Scientist: The target is the phosphocarrier protein HPr from Mycoplasmatota: MEREFVVTNEQGIHARPATKLVQLANDFSADLDLLYKGSTVDLKSIMGVLSLGVTRGSLVVIRANGEDENEAIKQITKFFQELNN

The starting binder is an antibody Fv: VH: QVQLQESGPGLVKPSETLSLTCTVSGGSISGYIWSWIRQPPGKGLEWIGYIDGSDFTSYNPSLKSRVTISVDTAKNQFSLNLNSVTAADTAVYYCARTSLLFDEDDDPSLAIDVWGQGTPVTVSS VL: DIVMTQSPLSLPVTPGEPASMSCRSSQSLVPSGQPILVDWYLQKPGQSPQLLIYLNSNRFSGVSDRFSGSGSGTNFTLKISRVEAEDVGVYYCMQSSIKSGTFGPGTKVDIK

Predicted starting complex, target first:
């Protein structure tokens, strides 16, 4: 399952939201990936997520695969809604 | 409250592998960064490396060829292996939690906010 | 490679007086082009180190407001406004980035 998100907050996925996103991802058993500009990282890796440097206006794709993939995508959608607000 | 405890042998023979384990209590190992630091007798602190809960690692370049850090999330532990030790590897070894700390507009800083008690290791025949 | 130095290496102090120590980096930027930022640690005799200051100037939770940090570029300073006996120990500055970390050699603070 894949879902696209546009990051609209001024600072992108900087260290504070990256920490929250990774902690959220670690609540799920599904394999979770963050795709950005042709790169893929484990969404459960704080150092991996920070290495991407996702900026304002960027498109990211979240890929989820596992038993709880639907709930994971639902909660990640809420995360991006809160971040962009 | 997160607490860290180092364990492993206090004496290692030259040319052998130093193996230490850090047990994390009072919190989950997942979603954080975990570090090893050492301090030779009467000397300063030396960073060895980091690992996160998804096996992303970074090592001190001077040690990189000999060091492996690993994580076991099921046991809530992370470990250090240092190969081919010499007397120069005699030190107190600390495990630690490294946190991402930031102000409003800065890049992340990696600060070591929880330290273990340290475990002395002697490399001797 | 980023080298961190500290001065003085030994700092005798009198309780009640201010103290100041410095940390210097060999370059002003990390390889990514971002500024050098330092954290400060205190290691009291017989204890593990503890975090005092992060990102040059931010006090860690529970750290006395007698401690303050400042600096930019290649020069960083830790100040104690009024030294207390429990401040004795070795103070380390550290530069850390996503790919590396470097400690300074330490400033030993001791009572005269």

Where does it sit?

Colleague: It covers a largely helical patch around the target's Ile46, Met47 and Leu50. CDR-H2 reaches the adjoining loop at Lys44 and Ser45, while CDR-H3 extends to Ala15 and Arg16. Binder residues carry H: or L: for the heavy or light chain, numbered sequentially along each, and target residues have no prefix. All structures and binding outcomes here are computed predictions, not measurements.

Scientist: Each candidate builds on the best design so far, the reference. What does H:Asp52→Tyr do to the starting design?

Colleague: Predicted binding is much weaker. In CDR-H2, H:Asp52 hydrogen-bonds to Ser45 and the backbone of Ile46 and Met47, at the start of a helix. Exposed backbone amides there should suit a small carboxylate, which a bulky, neutral tyrosine probably cannot replace. The candidate has no reliable placement on HPr and is dropped.

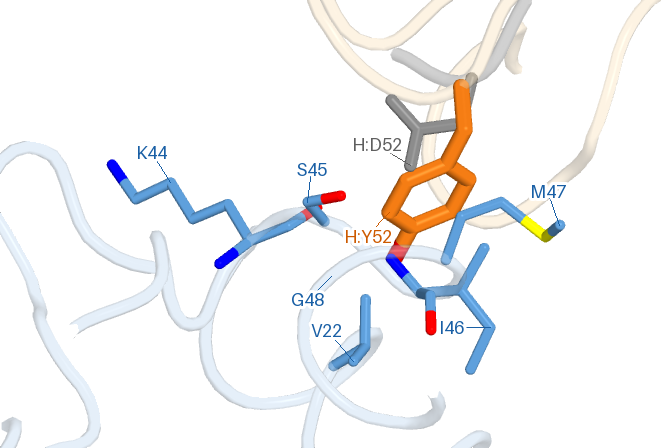
H:Asp52→Tyr overlaid on the reference pose near Val22 and Lys44 through Gly48, with the old side chain gray, the new one orange and target residues blue. Throughout, dashed lines are the polar contacts of just the one model drawn; the description keeps to bonds found in a majority of the models.

Scientist: What about H:Ser54→Arg with L:Val30→Leu?

Colleague: Predicted affinity rises, and this becomes the reference. The serine touches Ser45 and hydrogen-bonds to the Lys44 backbone. Arginine gives up that bond, but lies against both residues and reaches Asp42 to form a salt bridge. Position L:30, in CDR-L1, has no lasting target contact either way. The charge pair is the likelier cause, though the two mutations are not separated.

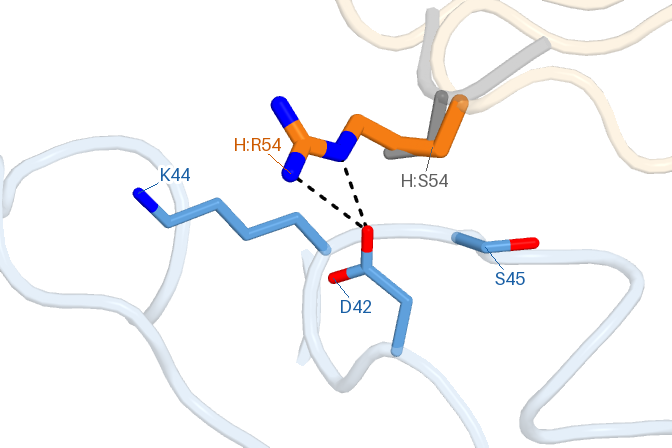
H:Ser54→Arg beside the target's Asp42, Lys44 and Ser45.

Scientist: How does H:Asp52→Met fare together with H:Phe102→Tyr?

Colleague: It gives a large predicted loss, so neither is kept. In the reference, H:Phe102 of CDR-H3 rests on Ala15 and Arg16, and H:Asp52 bonds to Ser45 and the Met47 backbone. The candidate's position is too uncertain to read new contacts. Methionine's lack of a carboxylate is a plausible cause, but the tyrosine may contribute.

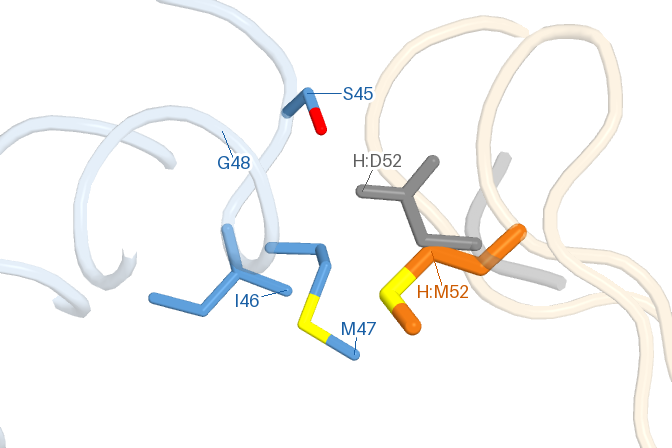
H:Asp52→Met with target residues Ser45 through Gly48.

Scientist: And H:Asp52→Ser alone?

Colleague: The modelled interaction gets much weaker, with no dependable binding orientation, and the reference stays. Serine is small and polar, so excess bulk cannot explain every loss here. The site around Ser45 seems to need the aspartate's charge and its reach as a hydrogen-bond acceptor.

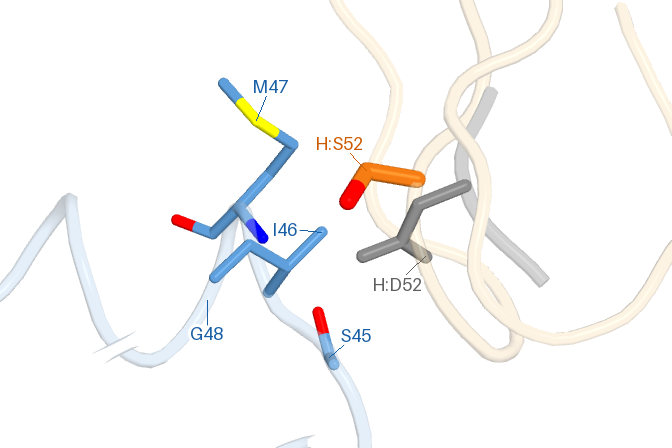
H:Asp52→Ser superimposed on the reference pose, with Ser45 through Gly48.

Scientist: What happens with H:Phe56→Gly?

Colleague: Predicted binding is about the same, and the phenylalanine is retained. Its ring, in CDR-H2, covers Met47, Gly48 and Ser51, whereas glycine only grazes Ser45 and Met47. H:Asp52 gains packing against Ile46, and H:Leu110 loses touch with Met47. The ring apparently contributes less than its contacts suggest.

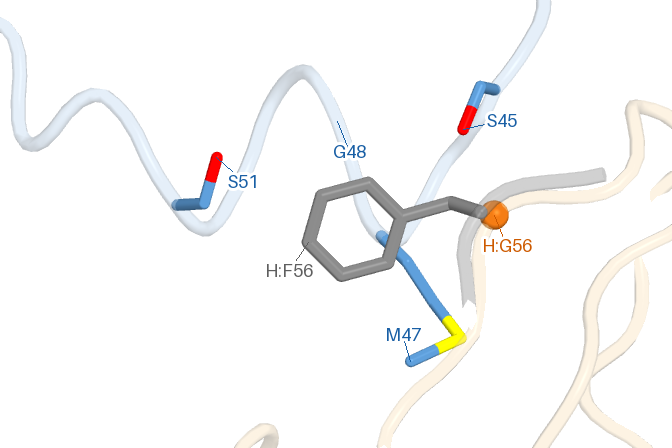
H:Phe56→Gly near Ser45, Met47, Gly48 and Ser51 of the target.

Scientist: In CDR-H3, what comes of H:Phe102→His plus H:Asp106→Ser?

Colleague: Predicted affinity holds roughly level, so the reference stands. Histidine only brushes Ala15, Arg16 and Thr19, in place of the phenylalanine's packing. Serine gives up the aspartate's salt bridge to Arg16 and scarcely reaches Ala15, while H:Pro108 comes away from Ala15. The contacts do not explain why all this costs so little.

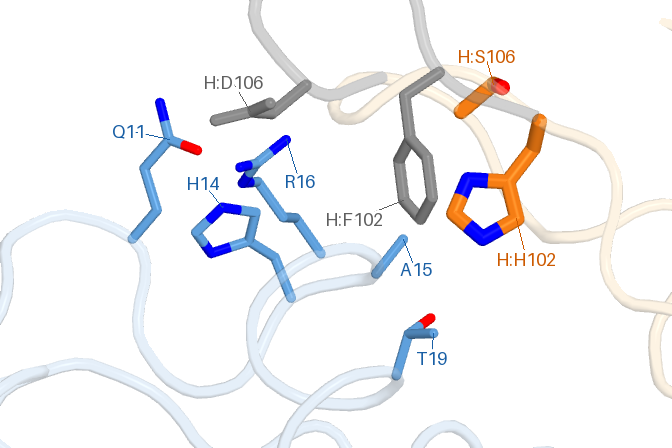
H:Phe102→His and H:Asp106→Ser with Gln11, His14, Ala15, Arg16 and Thr19.

Scientist: Suppose H:Asp52→Tyr is paired with H:Phe56→Leu.

Colleague: Predicted affinity falls sharply, and the pair is discarded. The candidate finds no convincing pose to replace the bonds around Ser45 and the ring's packing over Met47. Since even glycine is tolerated at H:56, and tyrosine at H:52 gives a large loss alone, the missing aspartate is the probable cause.

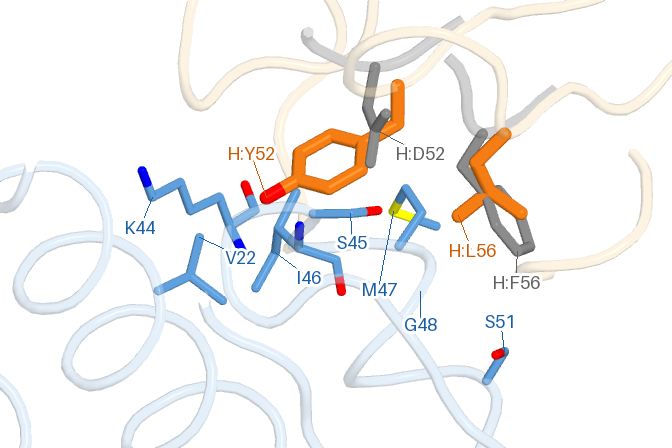
H:Asp52→Tyr and H:Phe56→Leu overlaid on the reference pose near Val22, Lys44 through Gly48, and Ser51.

Scientist: What does H:Asp103→Ile do?

Colleague: The modelled interaction is essentially unchanged, and the mutation is not adopted. This CDR-H3 aspartate only skims Arg16, and isoleucine makes no consistent contact. Elsewhere, L:Ile98 gains packing on Ser51 and H:Asp106 loses its salt bridge to Arg16, again suggesting that this reference can do without that bridge.

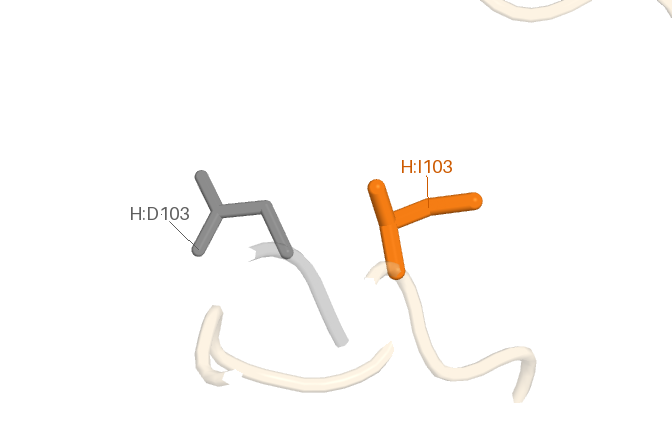
H:Asp103→Ile, with no target residue near enough to draw.

Scientist: And H:Leu110→Met?

Colleague: There is no clear predicted gain or loss, so leucine stays. Both side chains lean on Met47 from CDR-H3, and one medium-sized hydrophobic group seems to serve as well as the other.

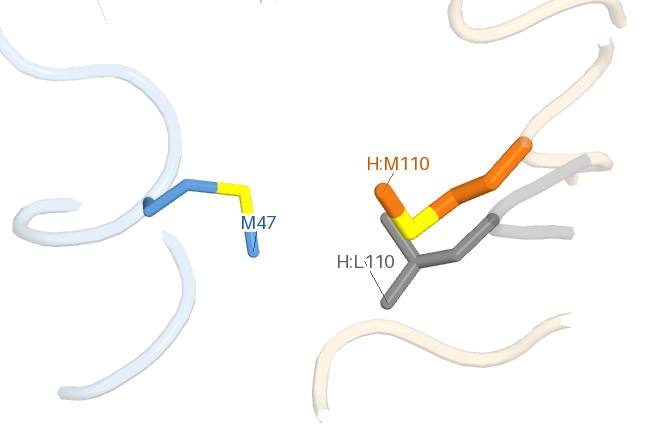
H:Leu110→Met next to the target's Met47.

Scientist: How about H:Pro108→Asp with L:Lys99→Phe?

Colleague: Predicted binding is much stronger, making this the reference. In CDR-L3, the lysine has no stable target contact, but phenylalanine settles against Ser51. Position H:108 touches Ala15 before and after. Other residues shift too: H:Leu100 reaches Ala15, H:Asp106 hydrogen-bonds to His14, L:Ile98 trades Met47 for Ser51, and H:Leu110 leaves Met47. The ring may extend the covered surface, and removing proline may let CDR-H3 fit more closely, but neither mutation can take the credit alone.

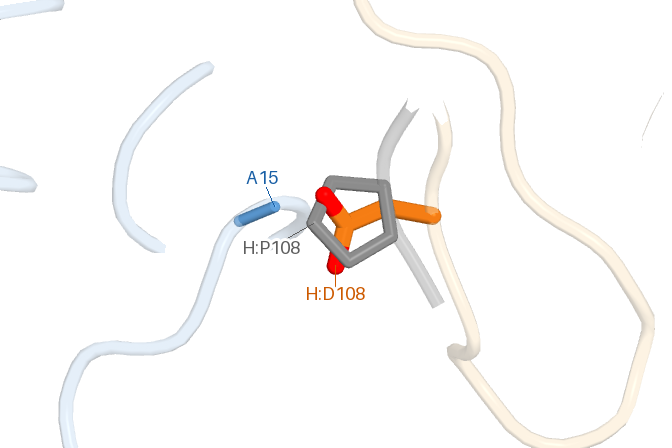
H:Pro108→Asp beside the target's Ala15.

Scientist: What follows from H:Asp105→Gln?

Colleague: Predicted affinity hardly moves, and the reference is kept. The aspartate's glancing contact with Gln11 becomes a hydrogen bond through the glutamine's backbone, while H:Leu100 loses its packing on Ala15. These changes in CDR-H3 may offset each other, or both may be minor.

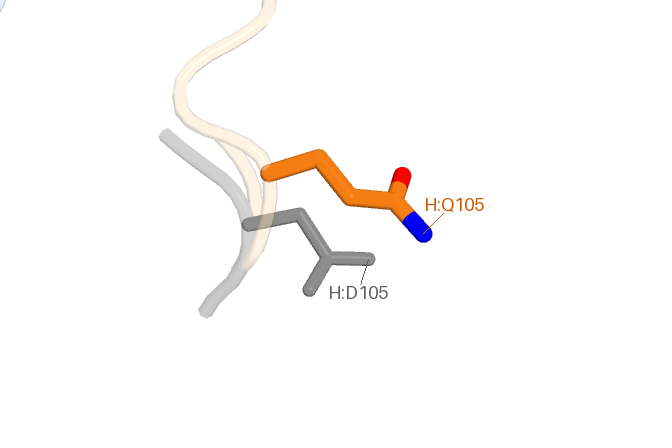
A close-up of H:Asp105→Gln, without target residues.

Scientist: What is the effect of L:Phe99→Trp?

Colleague: It leaves predicted binding about where it is, so phenylalanine remains. Either ring rests on Ser51, and the larger one finds no additional partner, which may be why its size adds nothing evident.

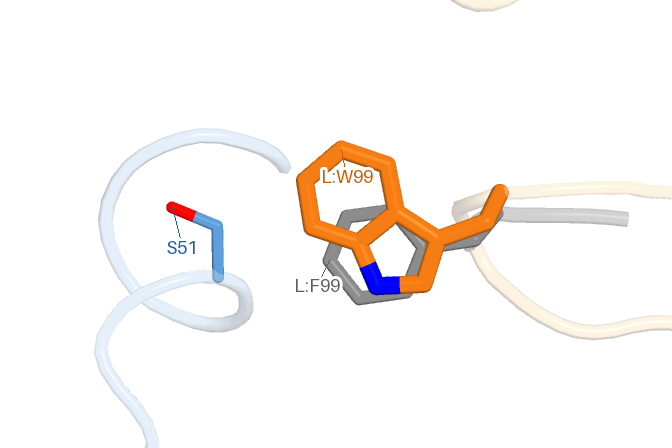
L:Phe99→Trp with the target's Ser51.

Scientist: Back in CDR-H2, what about H:Asp55→Gly?

Colleague: That is a predicted gain, and it is carried into the reference. Neither residue keeps contact with HPr, so contacts do not account for it. Glycine might ease the turn bearing H:Asp52 and H:Arg54, but that is conjecture.

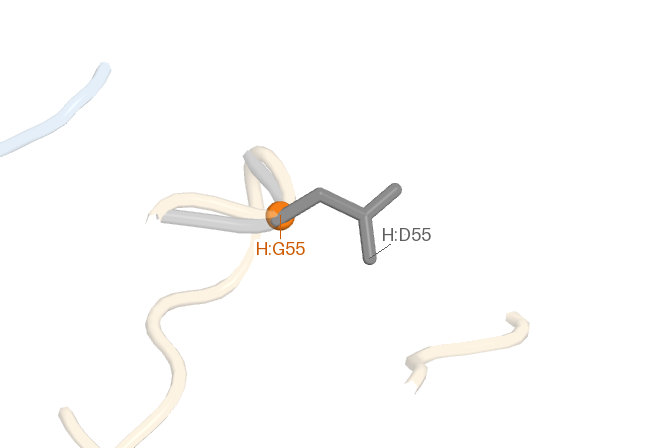
H:Asp55→Gly, with no target residue within drawing range.

Scientist: And H:Asp52→Ser combined with H:Arg54→Gln?

Colleague: Predicted binding is far weaker, and both are rejected. The mutations remove the carboxylate that bonds to Ser45, Ile46 and Met47 and the positive charge that pairs with Asp42, and no trustworthy pose emerges. Serine at H:52 already gives a large loss alone, so the glutamine's share is unknown.

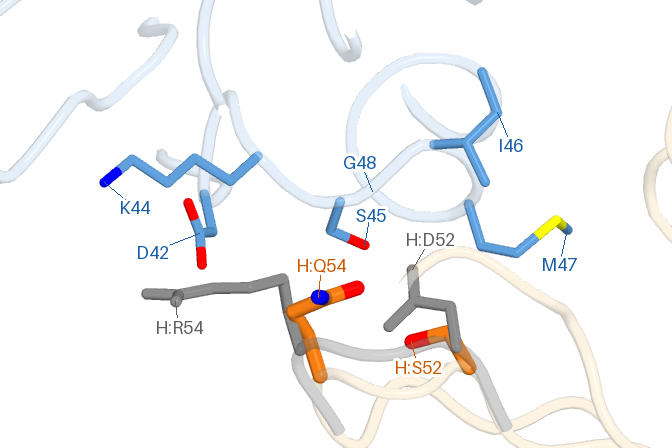
H:Arg54→Gln and H:Asp52→Ser with Asp42 and Lys44 through Gly48.

Scientist: How does H:Ser99→Leu turn out?

Colleague: The modelled interaction gets stronger, and this candidate takes over as the reference. Neither serine nor leucine steadily touches the target, leaving no direct explanation. Leucine could support the shape of CDR-H3 from within the antibody.

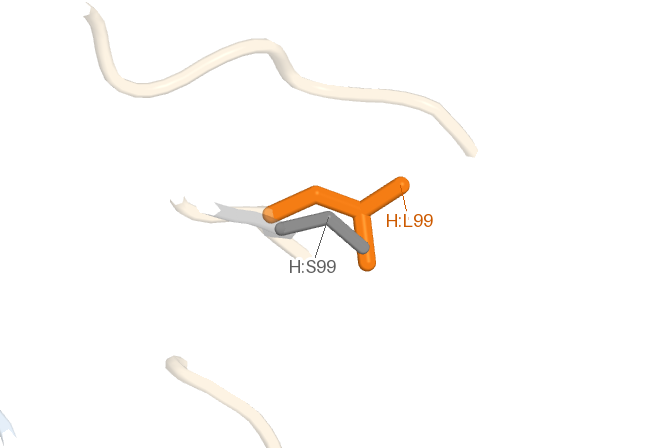
A close-up of H:Ser99→Leu, with no target residues drawn.

Scientist: What about H:Asp52→Tyr with H:Arg54→Ser?

Colleague: The predicted loss is large, and the reference is unchanged. Without the groups that bond around Ser45 and pair with Asp42, the antibody cannot be placed with confidence. The starting design has serine at H:54 and suffers similarly from this tyrosine, so the intervening gains apparently cannot make up for losing H:Asp52.

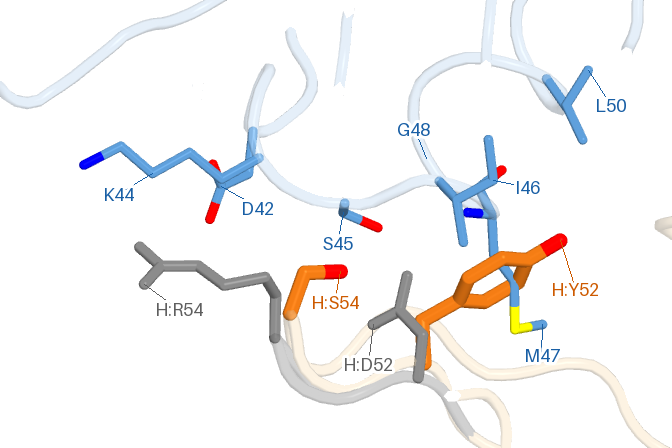
H:Asp52→Tyr and H:Arg54→Ser laid over the reference pose, with Asp42, Lys44 through Gly48, and Leu50.

Scientist: And H:Arg54→Ser with H:Asp106→Gly?

Colleague: Predicted affinity falls, so neither is taken up. Serine touches Ser45 and regains the bond to the Lys44 backbone, but the Asp42 salt bridge disappears. Glycine only grazes His14 and Ala15, where the aspartate hydrogen-bonds to His14 and pairs with Arg16. The result fits a useful role for H:Arg54, though either mutation could be responsible.

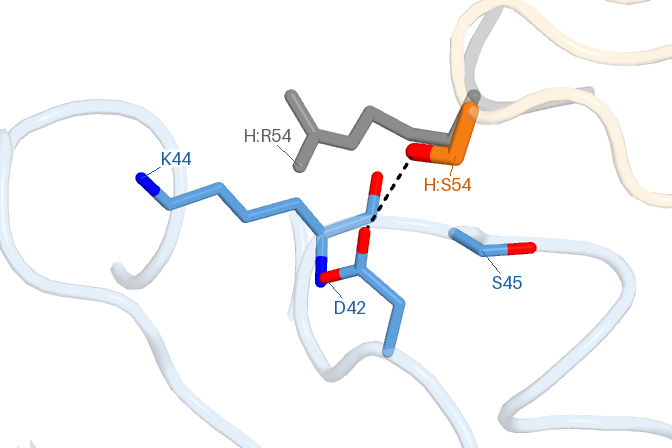
H:Arg54→Ser beside Asp42, Lys44 and Ser45 of the target.

Scientist: Which design comes out best overall?

Colleague: The one carrying H:Ser54→Arg, H:Asp55→Gly, H:Ser99→Leu, H:Pro108→Asp, L:Val30→Leu and L:Lys99→Phe. Its predicted binding is much stronger than the starting design's, and its interface is modelled with confidence.

Its sequence is: VH: QVQLQESGPGLVKPSETLSLTCTVSGGSISGYIWSWIRQPPGKGLEWIGYIDGRGFTSYNPSLKSRVTISVDTAKNQFSLNLNSVTAADTAVYYCARTLLLFDEDDDDSLAIDVWGQGTPVTVSS VL: DIVMTQSPLSLPVTPGEPASMSCRSSQSLLPSGQPILVDWYLQKPGQSPQLLIYLNSNRFSGVSDRFSGSGSGTNFTLKISRVEAEDVGVYYCMQSSIFSGTFGPGTKVDIK

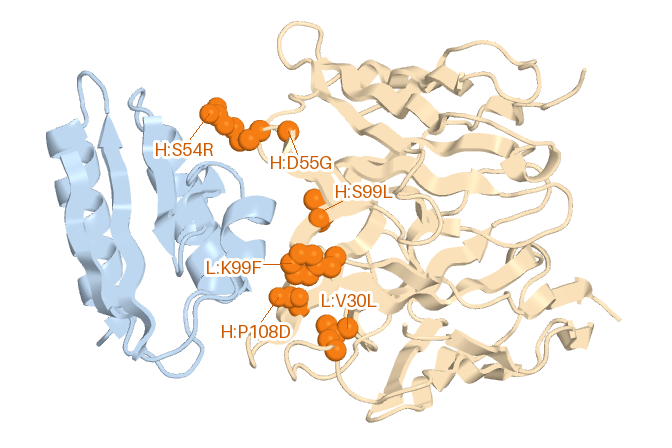
The whole final complex, with HPr pale blue, the binder pale orange and side chains that differ from the start as orange spheres.

Scientist: So what does this target want from a binder?

Colleague: Above all, the predictions favor aspartate at H:52, accepting hydrogen bonds from Ser45 and the backbone of Ile46 and Met47. Beside it, they appear to favor a long, positive side chain at H:54 that reaches Asp42.

The nonpolar patch of Ile46, Met47 and Leu50 is covered by aliphatic and aromatic groups from H:Ile33, H:Tyr50, H:Phe56, H:Leu100 and L:Ile98, although the ring at H:56 seems dispensable. An aromatic residue at L:99 over Ser51, either phenylalanine or tryptophan, is favored in combination with H:Asp108. Away from direct contact, glycine at H:55 and leucine at H:99 each improve predicted binding.

H:Phe102, H:Asp103 and H:Asp106 meet the stretch from His14 to Arg16. That edge tolerates substitutions in an earlier reference, but the predictions argue against removing H:Asp106 and H:Arg54 together. They argue most strongly against replacing H:Asp52, since every candidate without it shows a large predicted loss.